Edits to a nanobody against a bacterial YCII-related domain-containing protein

The target was a bacterial YCII-related domain-containing protein, possibly represented here by only one of its domains. The site comprised a helical face, with hydrophobic residues flanked by charged ones, and the neighboring loops.

Target sequence: MANYVLIYNDGKLPKTDAENEVIMAAWVKWFGDIGAALIDAGNPFGKSTAVATDGTVQAGAPSGLTGYTILSADSLDAATAWAKNCPHLSSGGIVEVYETLQVM

Starting nanobody (VHH) sequence: EVQLVESGGGLVQPGGSLTLSCAASGFIDGILYTAWYRQAPGKKRELVAGIILARIKYYADSVKGRFTISRDNAKNSVYLQMNSLRAEDTAVYYCAALRANPRGGSLFRFYWGQGTLVTVSS

Predicted starting complex, target first:
Amino acid sequence: MANYVLIYNDGKLPKTDAENEVIMAAWVKWFGDIGAALIDAGNPFGKSTAVATDGTVQAGAPSGLTGYTILSADSLDAATAWAKNCPHLSSGGIVEVYETLQVM
Amino acid sequence: EVQLVESGGGLVQPGGSLTLSCAASGFIDGILYTAWYRQAPGKKRELVAGIILARIKYYADSVKGRFTISRDNAKNSVYLQMNSLRAEDTAVYYCAALRANPRGGSLFRFYWGQGTLVTVSS
């Protein structure tokens, strides 16, 4: 049992209010299916910067990540199975899945 | 903060019926999802029935046709009518709500009740 971070990239915004309702219902259902395993439903990311080793600051992180969700799962495969049903994929987005390690 | 309180659990014979109630209080504006989950001994908590955006109902396959979820907006309450109960329905039943978070942090937050025990036994 570990916490997994789902990291979002890309994806398309809904064009109409009707599309937005369908997408919202899909997210709510997906979170409901995860249920007690949902640690943090997450947020879309806003503005970003990147800081280099020399202290240089660039506007906009080059990774272009757009949001996150945190869930608990028995394995990376189980977390990936949840990610396969993530509505972000239906919006043309990419979902990356990372195991967090408990180091303390 | 949302508080959820379940009631209506008890001992019932196979084929019997029970109605579970869940009363919601506190900051209930922005609830997008209300649901019943259950946890049998030695099993993970599983979804039983849910109401999405106050209108879209869905049910686990194991309870379709036997259970009905409903909502009373005037009483801020959610109900689970359980008919034709079977031994495998024995579990602690939890009311849950997913609310949009009005203050920073997570976009949505789950709230859980304390659970009510349903035992189906002869």

Nothing was assayed, and all structures and effects on binding were model predictions. Residues were numbered sequentially along each chain, not by an antibody scheme.

In the starting model, the binder's CDR1 and CDR2 lay against the target helix around A25, V28 and K29, while CDR3 covered target F31 and followed the loop from D40 to N43. The binder's framework also took part, with Y37 and W112 against target G35 and K44 paired with target D74. Each candidate was made by editing the reference, the best binder so far, and was compared with it.

1. The first edit was F to W at position 110, in CDR3, where the phenylalanine rested on target F31, G35 and L38. The candidate ranked far worse and could not be placed reliably on the target. The larger indole may not have fitted a space suited to a phenyl ring. The starting design remained the reference.

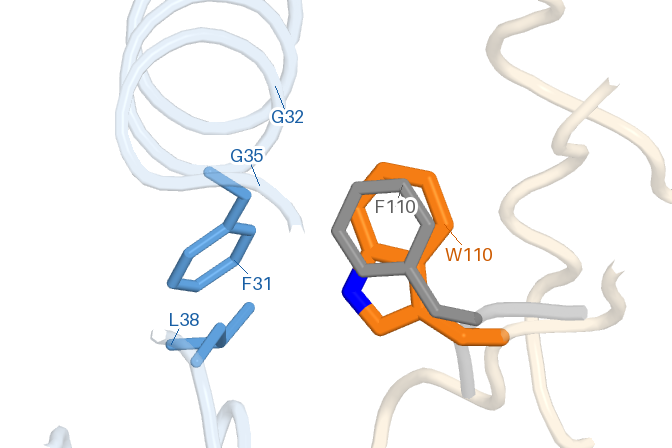
F to W at position 110, with the old side chain in gray, the new one in orange, and target F31, G32, G35 and L38 in blue. Only one of the repeated predictions is pictured each time, with dashes for its possible hydrogen bonds; the text goes by what most predictions agree on, which may be fewer bonds.

2. This candidate combined Y to W at position 58, G to Y at position 105 and S to K at position 106. Binder Y58 had lain against target K29, the G105 backbone had hydrogen-bonded to target N43, and S106 to target D40. The set was predicted to be tolerated, without gain, and was not kept. W58 and Y105 preserved the earlier contacts, but K106 only grazed the loop, and binder L107 lost its backbone bond to target G42. The lost bonds were apparently dispensable, or were offset by another edit.

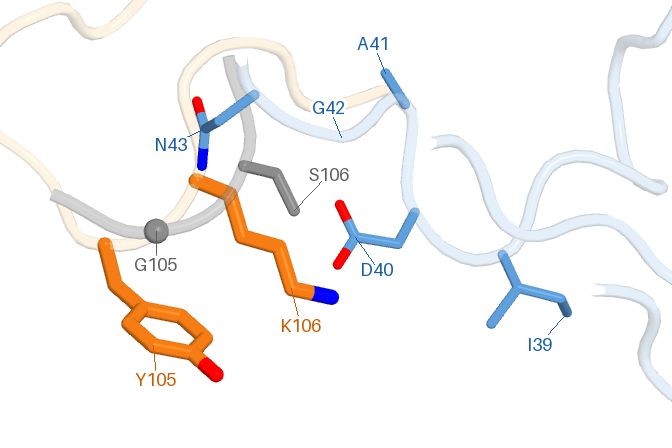
S to K at position 106 and G to Y at position 105, beside target I39 through N43.

3. The edits were R to L at position 55, L to D at position 98 and L to H at position 107. In the reference, R55 formed a salt bridge with target E21, L98 contacted target V28 and F31, and the L107 backbone bonded to target G42 and N43. The combination was computed to be highly unfavorable, and no dependable binding mode emerged. Placing a carboxylate against hydrophobic residues was a plausible cause, although the edits were not separated.

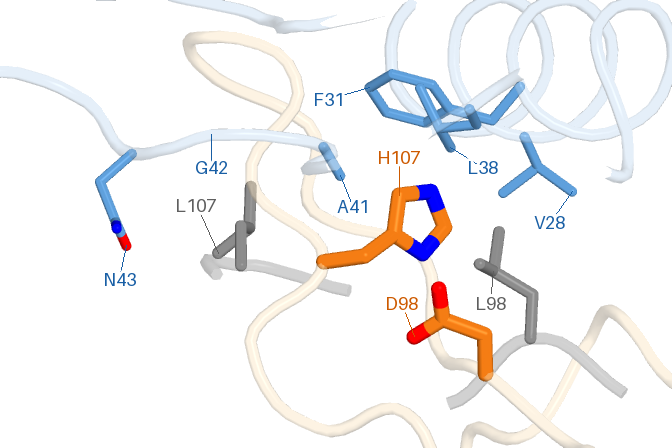
L to H at position 107 and L to D at position 98, with target V28, F31, G42 and N43.

4. Next came I to L at position 52, L to I at position 53 and G to I at position 105. Binder I52 had touched target A25, V28 and K29, L53 had touched target A25, and G105 had bonded to target N43. The candidate ranked far lower, with its position on the target uncertain. Leucine and isoleucine differ in branching, which may have spoiled the fit to the helix, but isoleucine could also have strained CDR3 where glycine had been.

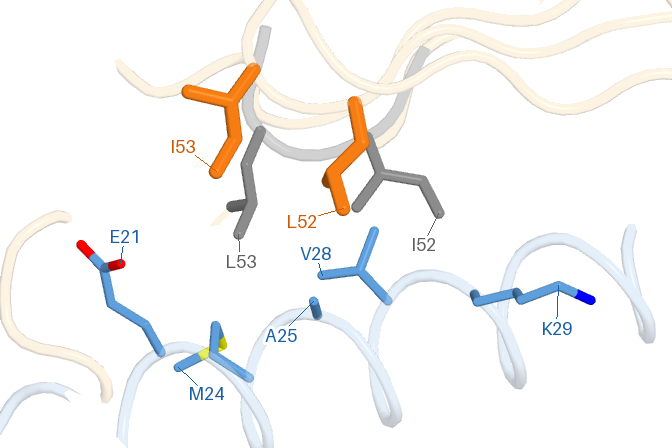
I to L at position 52 and L to I at position 53, overlaid on the reference pose near target A25, V28 and K29.

5. Y to S at position 33 was made together with L to I at position 53 and L to S at position 107. The tyrosine had covered target V28 and G32, L53 had met target A25, and L107 had made backbone bonds to the target loop. These edits were predicted to be severely damaging, and the model gave no reliable complex. The two serines may have removed too much nonpolar surface, though the isoleucine, shared with candidate 4, was also suspect.

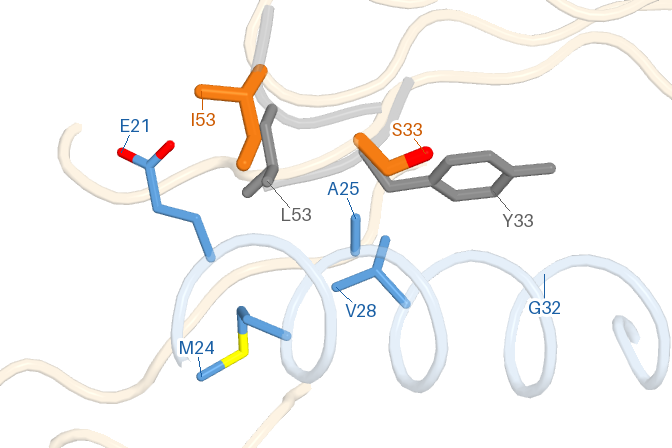
L to I at position 53 and Y to S at position 33, overlaid on the reference pose near target A25, V28 and G32.

6. A single edit, Y to E at position 58, replaced the CDR2 tyrosine that leaned on target K29. It was predicted to strengthen binding greatly, and the candidate became the reference. E58 formed a salt bridge with that lysine. The charge pairing evidently outweighed both the nearby like charge of target D33 and the loss of the hydrogen bond between binder S106 and target D40.

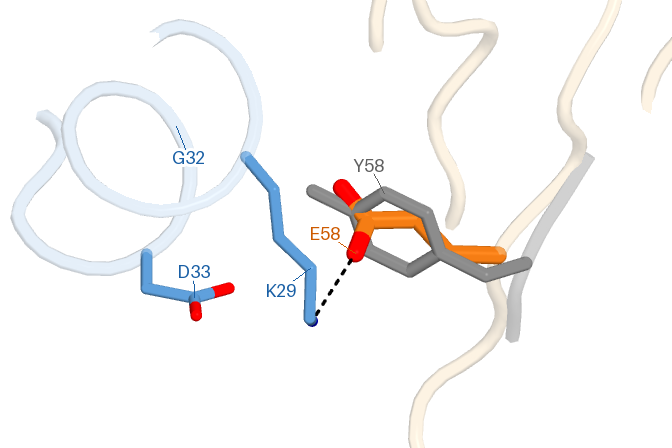
Y to E at position 58, with target K29, G32 and D33.

7. G to S at position 105 altered a glycine that, in the new reference, only brushed target N43 and P44. The ranking was essentially unchanged, and glycine was retained. S105 hydrogen-bonded to target N43 through its backbone, so the added hydroxyl appeared to contribute little.

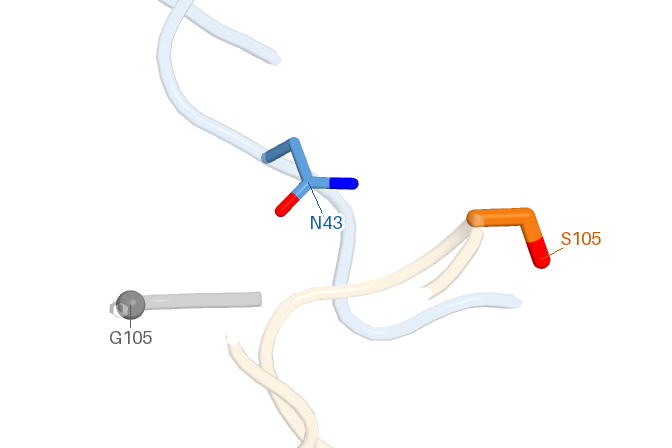
G to S at position 105 near target N43, with the earlier binder overlaid on the new pose.

8. This candidate carried I to P at position 52, L to I at position 107 and F to R at position 108. Binder I52 had sat on the target helix, L107 had engaged target G42 and N43, and F108 had nestled among target M24, F31 and A41. It ranked far worse and had no trustworthy bound structure. Proline could have distorted CDR2, and arginine would have brought charge into a hydrophobic patch, but no single edit could be blamed.

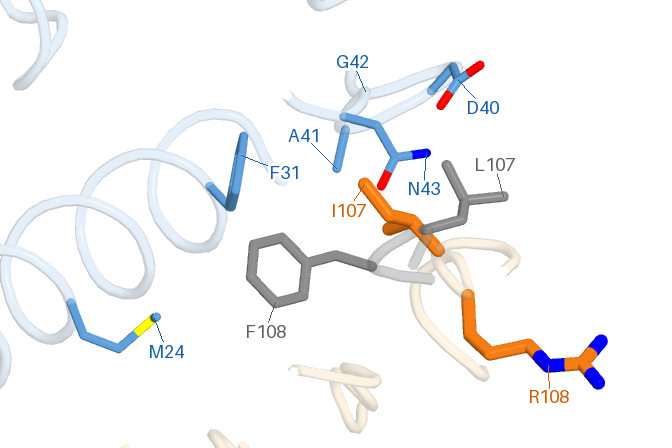
L to I at position 107 and F to R at position 108, overlaid on the reference pose near target M24, F31 and D40 through N43.

9. In CDR1, L to V at position 32 shortened a side chain that contacted target V28. The edit was computed to be favorable and was carried forward alongside E58. Binder V32 touched the same target residue, so the contacts did not explain the gain.

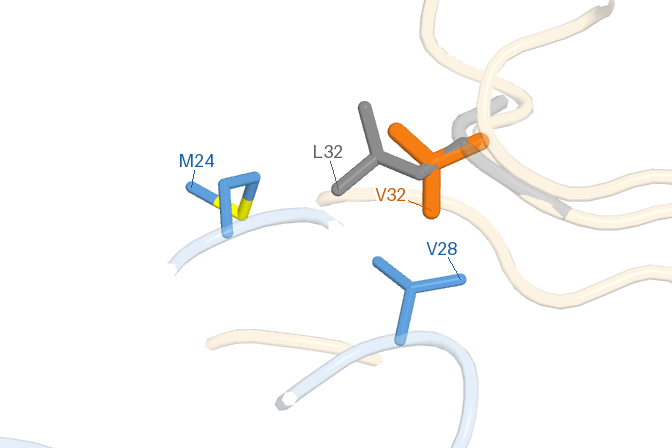
L to V at position 32, with target M24 and V28.

10. The edits were I to E at position 52, I to L at position 56 and F to I at position 108. Binder I52 had contacted target A25, V28 and K29, I56 had scarcely reached target A25, and F108 had lain on target M24, F31 and A41. Binding was predicted to weaken sharply, and the binder's placement became uncertain. A charge beside target V28, or the loss of the aromatic ring, seemed a likelier cause than the peripheral edit at position 56.

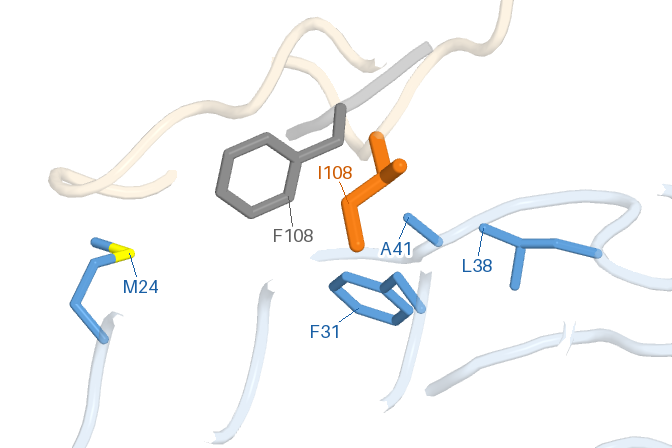
F to I at position 108, overlaid on the reference pose near target M24, F31, L38 and A41.

11. E to Y at position 58 restored the original residue where glutamate had paired with target K29, close to target D33. The candidate ranked far lower, and E58 stayed. Tyrosine again lay against the lysine but could not form a salt bridge, which supported charge pairing as the source of the gain in candidate 6.

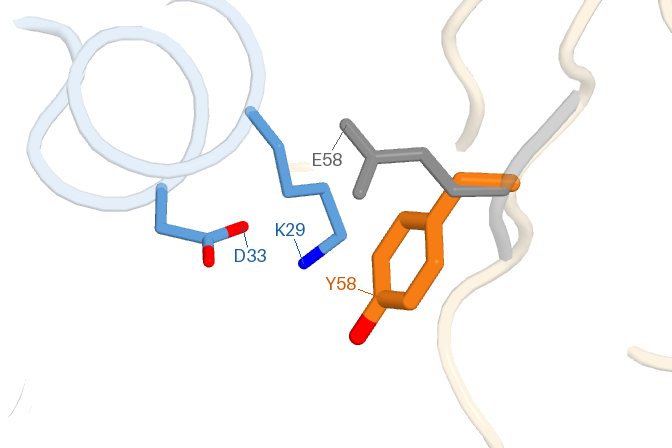
E to Y at position 58, with target K29 and D33.

12. L to F at position 53, G to Q at position 105 and L to W at position 107 were made together. In the reference, L53 touched target M24 and A25, G105 skimmed target N43, and the L107 backbone bonded to that asparagine. The set was predicted to be advantageous, and all three edits entered the reference. F53 additionally reached target V28, and the Q105 backbone bonded to target N43. W107 settled against target M24, W27 and F31 while making backbone bonds to target G42 and N43. Fuller coverage of the hydrophobic helix face probably helped, although this candidate could not apportion the credit.

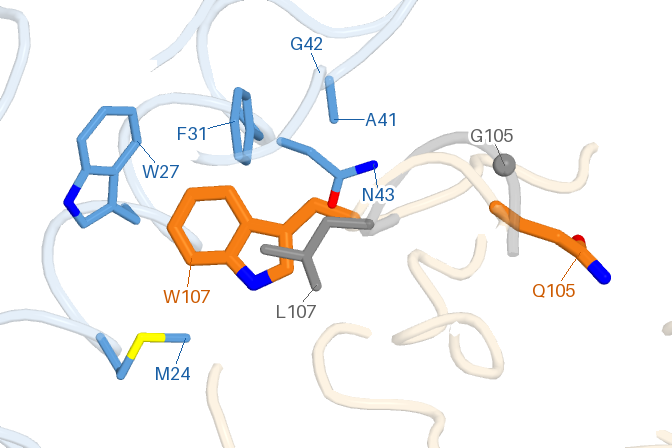
L to W at position 107 and G to Q at position 105, with target M24, W27, F31, G42 and N43.

13. T to L at position 34 changed a CDR1 residue with no persistent target contact. The effect was computed to be neutral, and the edit was not adopted. Leucine likewise made no lasting contact. The salt bridge between binder R55 and target E21, absent from the reference, reappeared, which suggested that it counted for little.

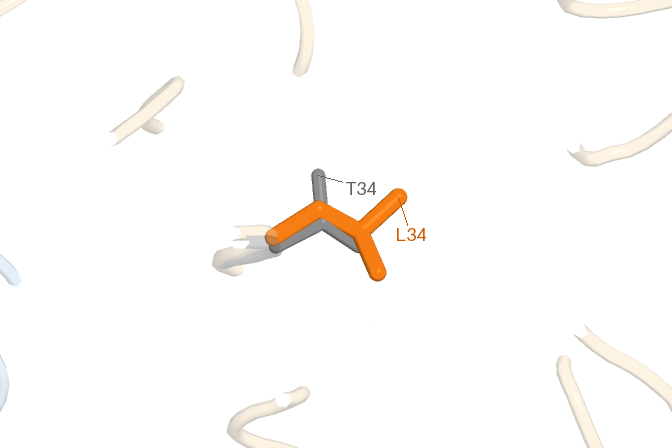
T to L at position 34, with no target residue near enough to be drawn.

14. I to E at position 56 placed a charge where isoleucine had only grazed target A25. The candidate ranked about level with the reference, which was retained. E56 had no stable contact with the target, and binder W107 lost its backbone bond to target N43. The position was probably peripheral enough to leave the carboxylate in solvent.

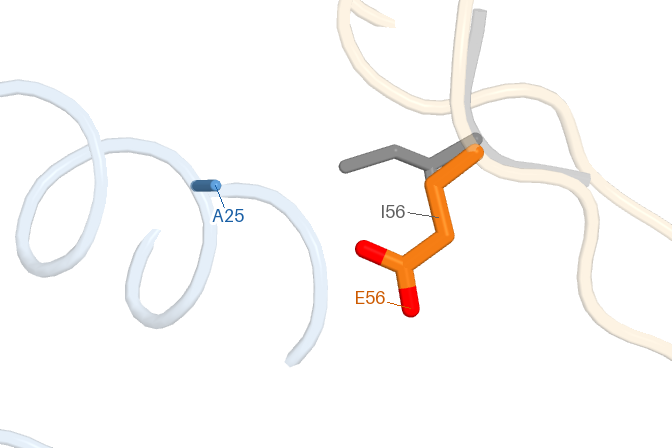
I to E at position 56, with target A25.

15. W to Y at position 107 replaced the tryptophan that lay on target M24, W27 and F31 and bonded to target G42 and N43. The candidate ranked worse and was set aside. Tyrosine kept only the backbone bond to target N43, and binder S106 lost a hydrogen bond to the backbone of target A41. This isolated edit suggested that the broad indole spanned a patch that a smaller, more polar ring could not.

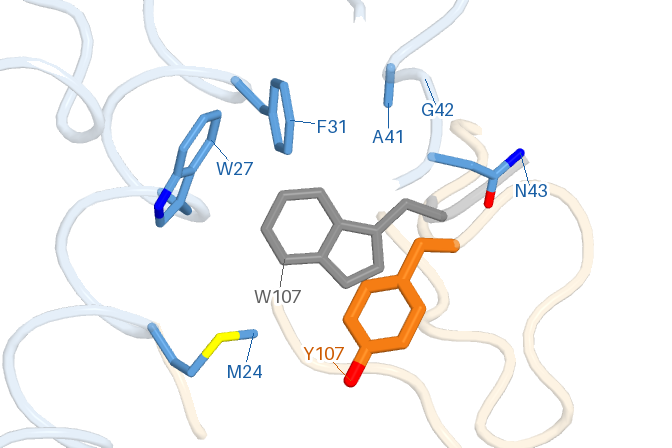
W to Y at position 107, with target M24, W27, F31 and A41 through N43.

16. The same tryptophan, bridging the target's helix and loop, was edited by W to H at position 107. This was predicted to weaken binding, and W107 remained. Histidine made only glancing contact with target D40, G42 and N43. Binder Q105 also lost its bond to target N43, and S106 its bonds to target D40 and A41. The indole's packing may therefore have helped hold this stretch of CDR3 against the loop.

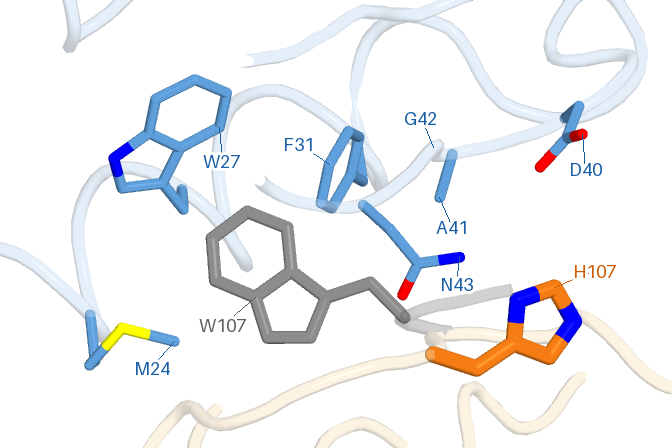
W to H at position 107, with target M24, W27, F31 and D40 through N43.

17. This candidate combined V to T at position 32, Y to D at position 33 and F to Y at position 108. All three original residues had touched target V28, with Y33 also meeting target G32, and F108 target M24, F31 and A41. The result was computed to be strongly unfavorable, with no well-defined complex. Each edit added polarity against a largely nonpolar surface, so the cost of shedding water was a likely explanation, though their shares were unknown.

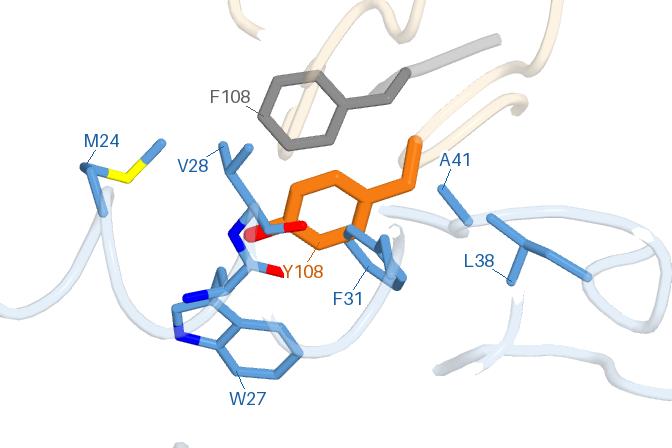
F to Y at position 108, overlaid on the reference pose near target M24, V28, F31 and A41.

18. E to W at position 58 exchanged the glutamate paired with target K29 for a large aromatic residue. The candidate ranked lower and was not kept. Tryptophan rested on the lysine, as tyrosine had, and this packing again seemed a poor substitute for an opposite charge.

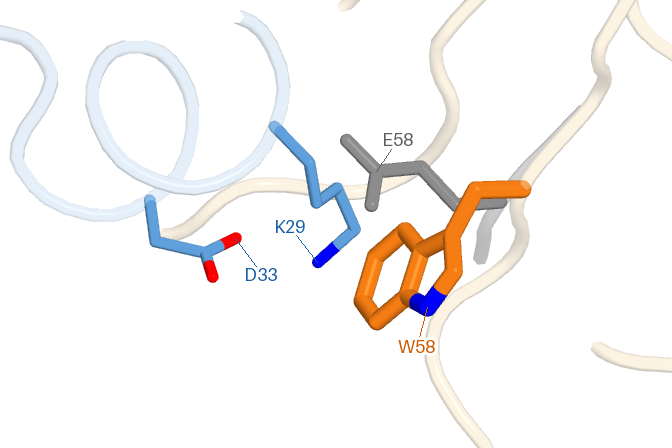
E to W at position 58, with target K29 and D33.

The best design was candidate 12, which ranked far better than the start and had a confidently predicted interface. It differed from the starting binder by V32, F53, E58, Q105 and W107.

Final sequence: EVQLVESGGGLVQPGGSLTLSCAASGFIDGIVYTAWYRQAPGKKRELVAGIIFARIKEYADSVKGRFTISRDNAKNSVYLQMNSLRAEDTAVYYCAALRANPRGQSWFRFYWGQGTLVTVSS

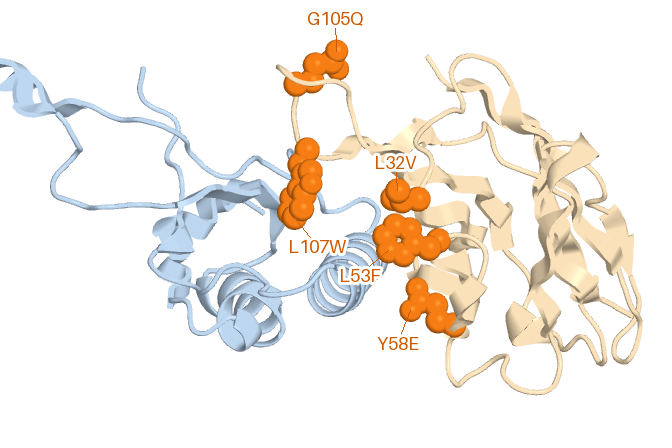
The final complex, with the target in pale blue, the binder in pale orange and the side chains that differ from the start as orange spheres.

Overall, the predictions favored hydrophobic coverage of target M24, W27, V28 and F31, together with an acidic partner for target K29. The clearest preferences in the binder were glutamate at position 58, over tyrosine or tryptophan, and tryptophan at position 107, over tyrosine or histidine. Size had to suit the position, since valine was preferred to leucine at 32 and phenylalanine to tryptophan at 110. Binder Y33, I52, F53, L98 and F108 completed the nonpolar surface, although they were edited only in combinations. Binder residues 105 to 107 hydrogen-bonded to the target loop, largely through backbone atoms, while the framework contacts of Y37, K44, R45 and W112 went untested. Single edits at positions 34, 56 and 105 made little difference. The predictions argued against removing the charge at 58, shrinking the ring at 107 or enlarging it at 110 and, less certainly, against polar or charged replacements at 33, 52, 98 and 108.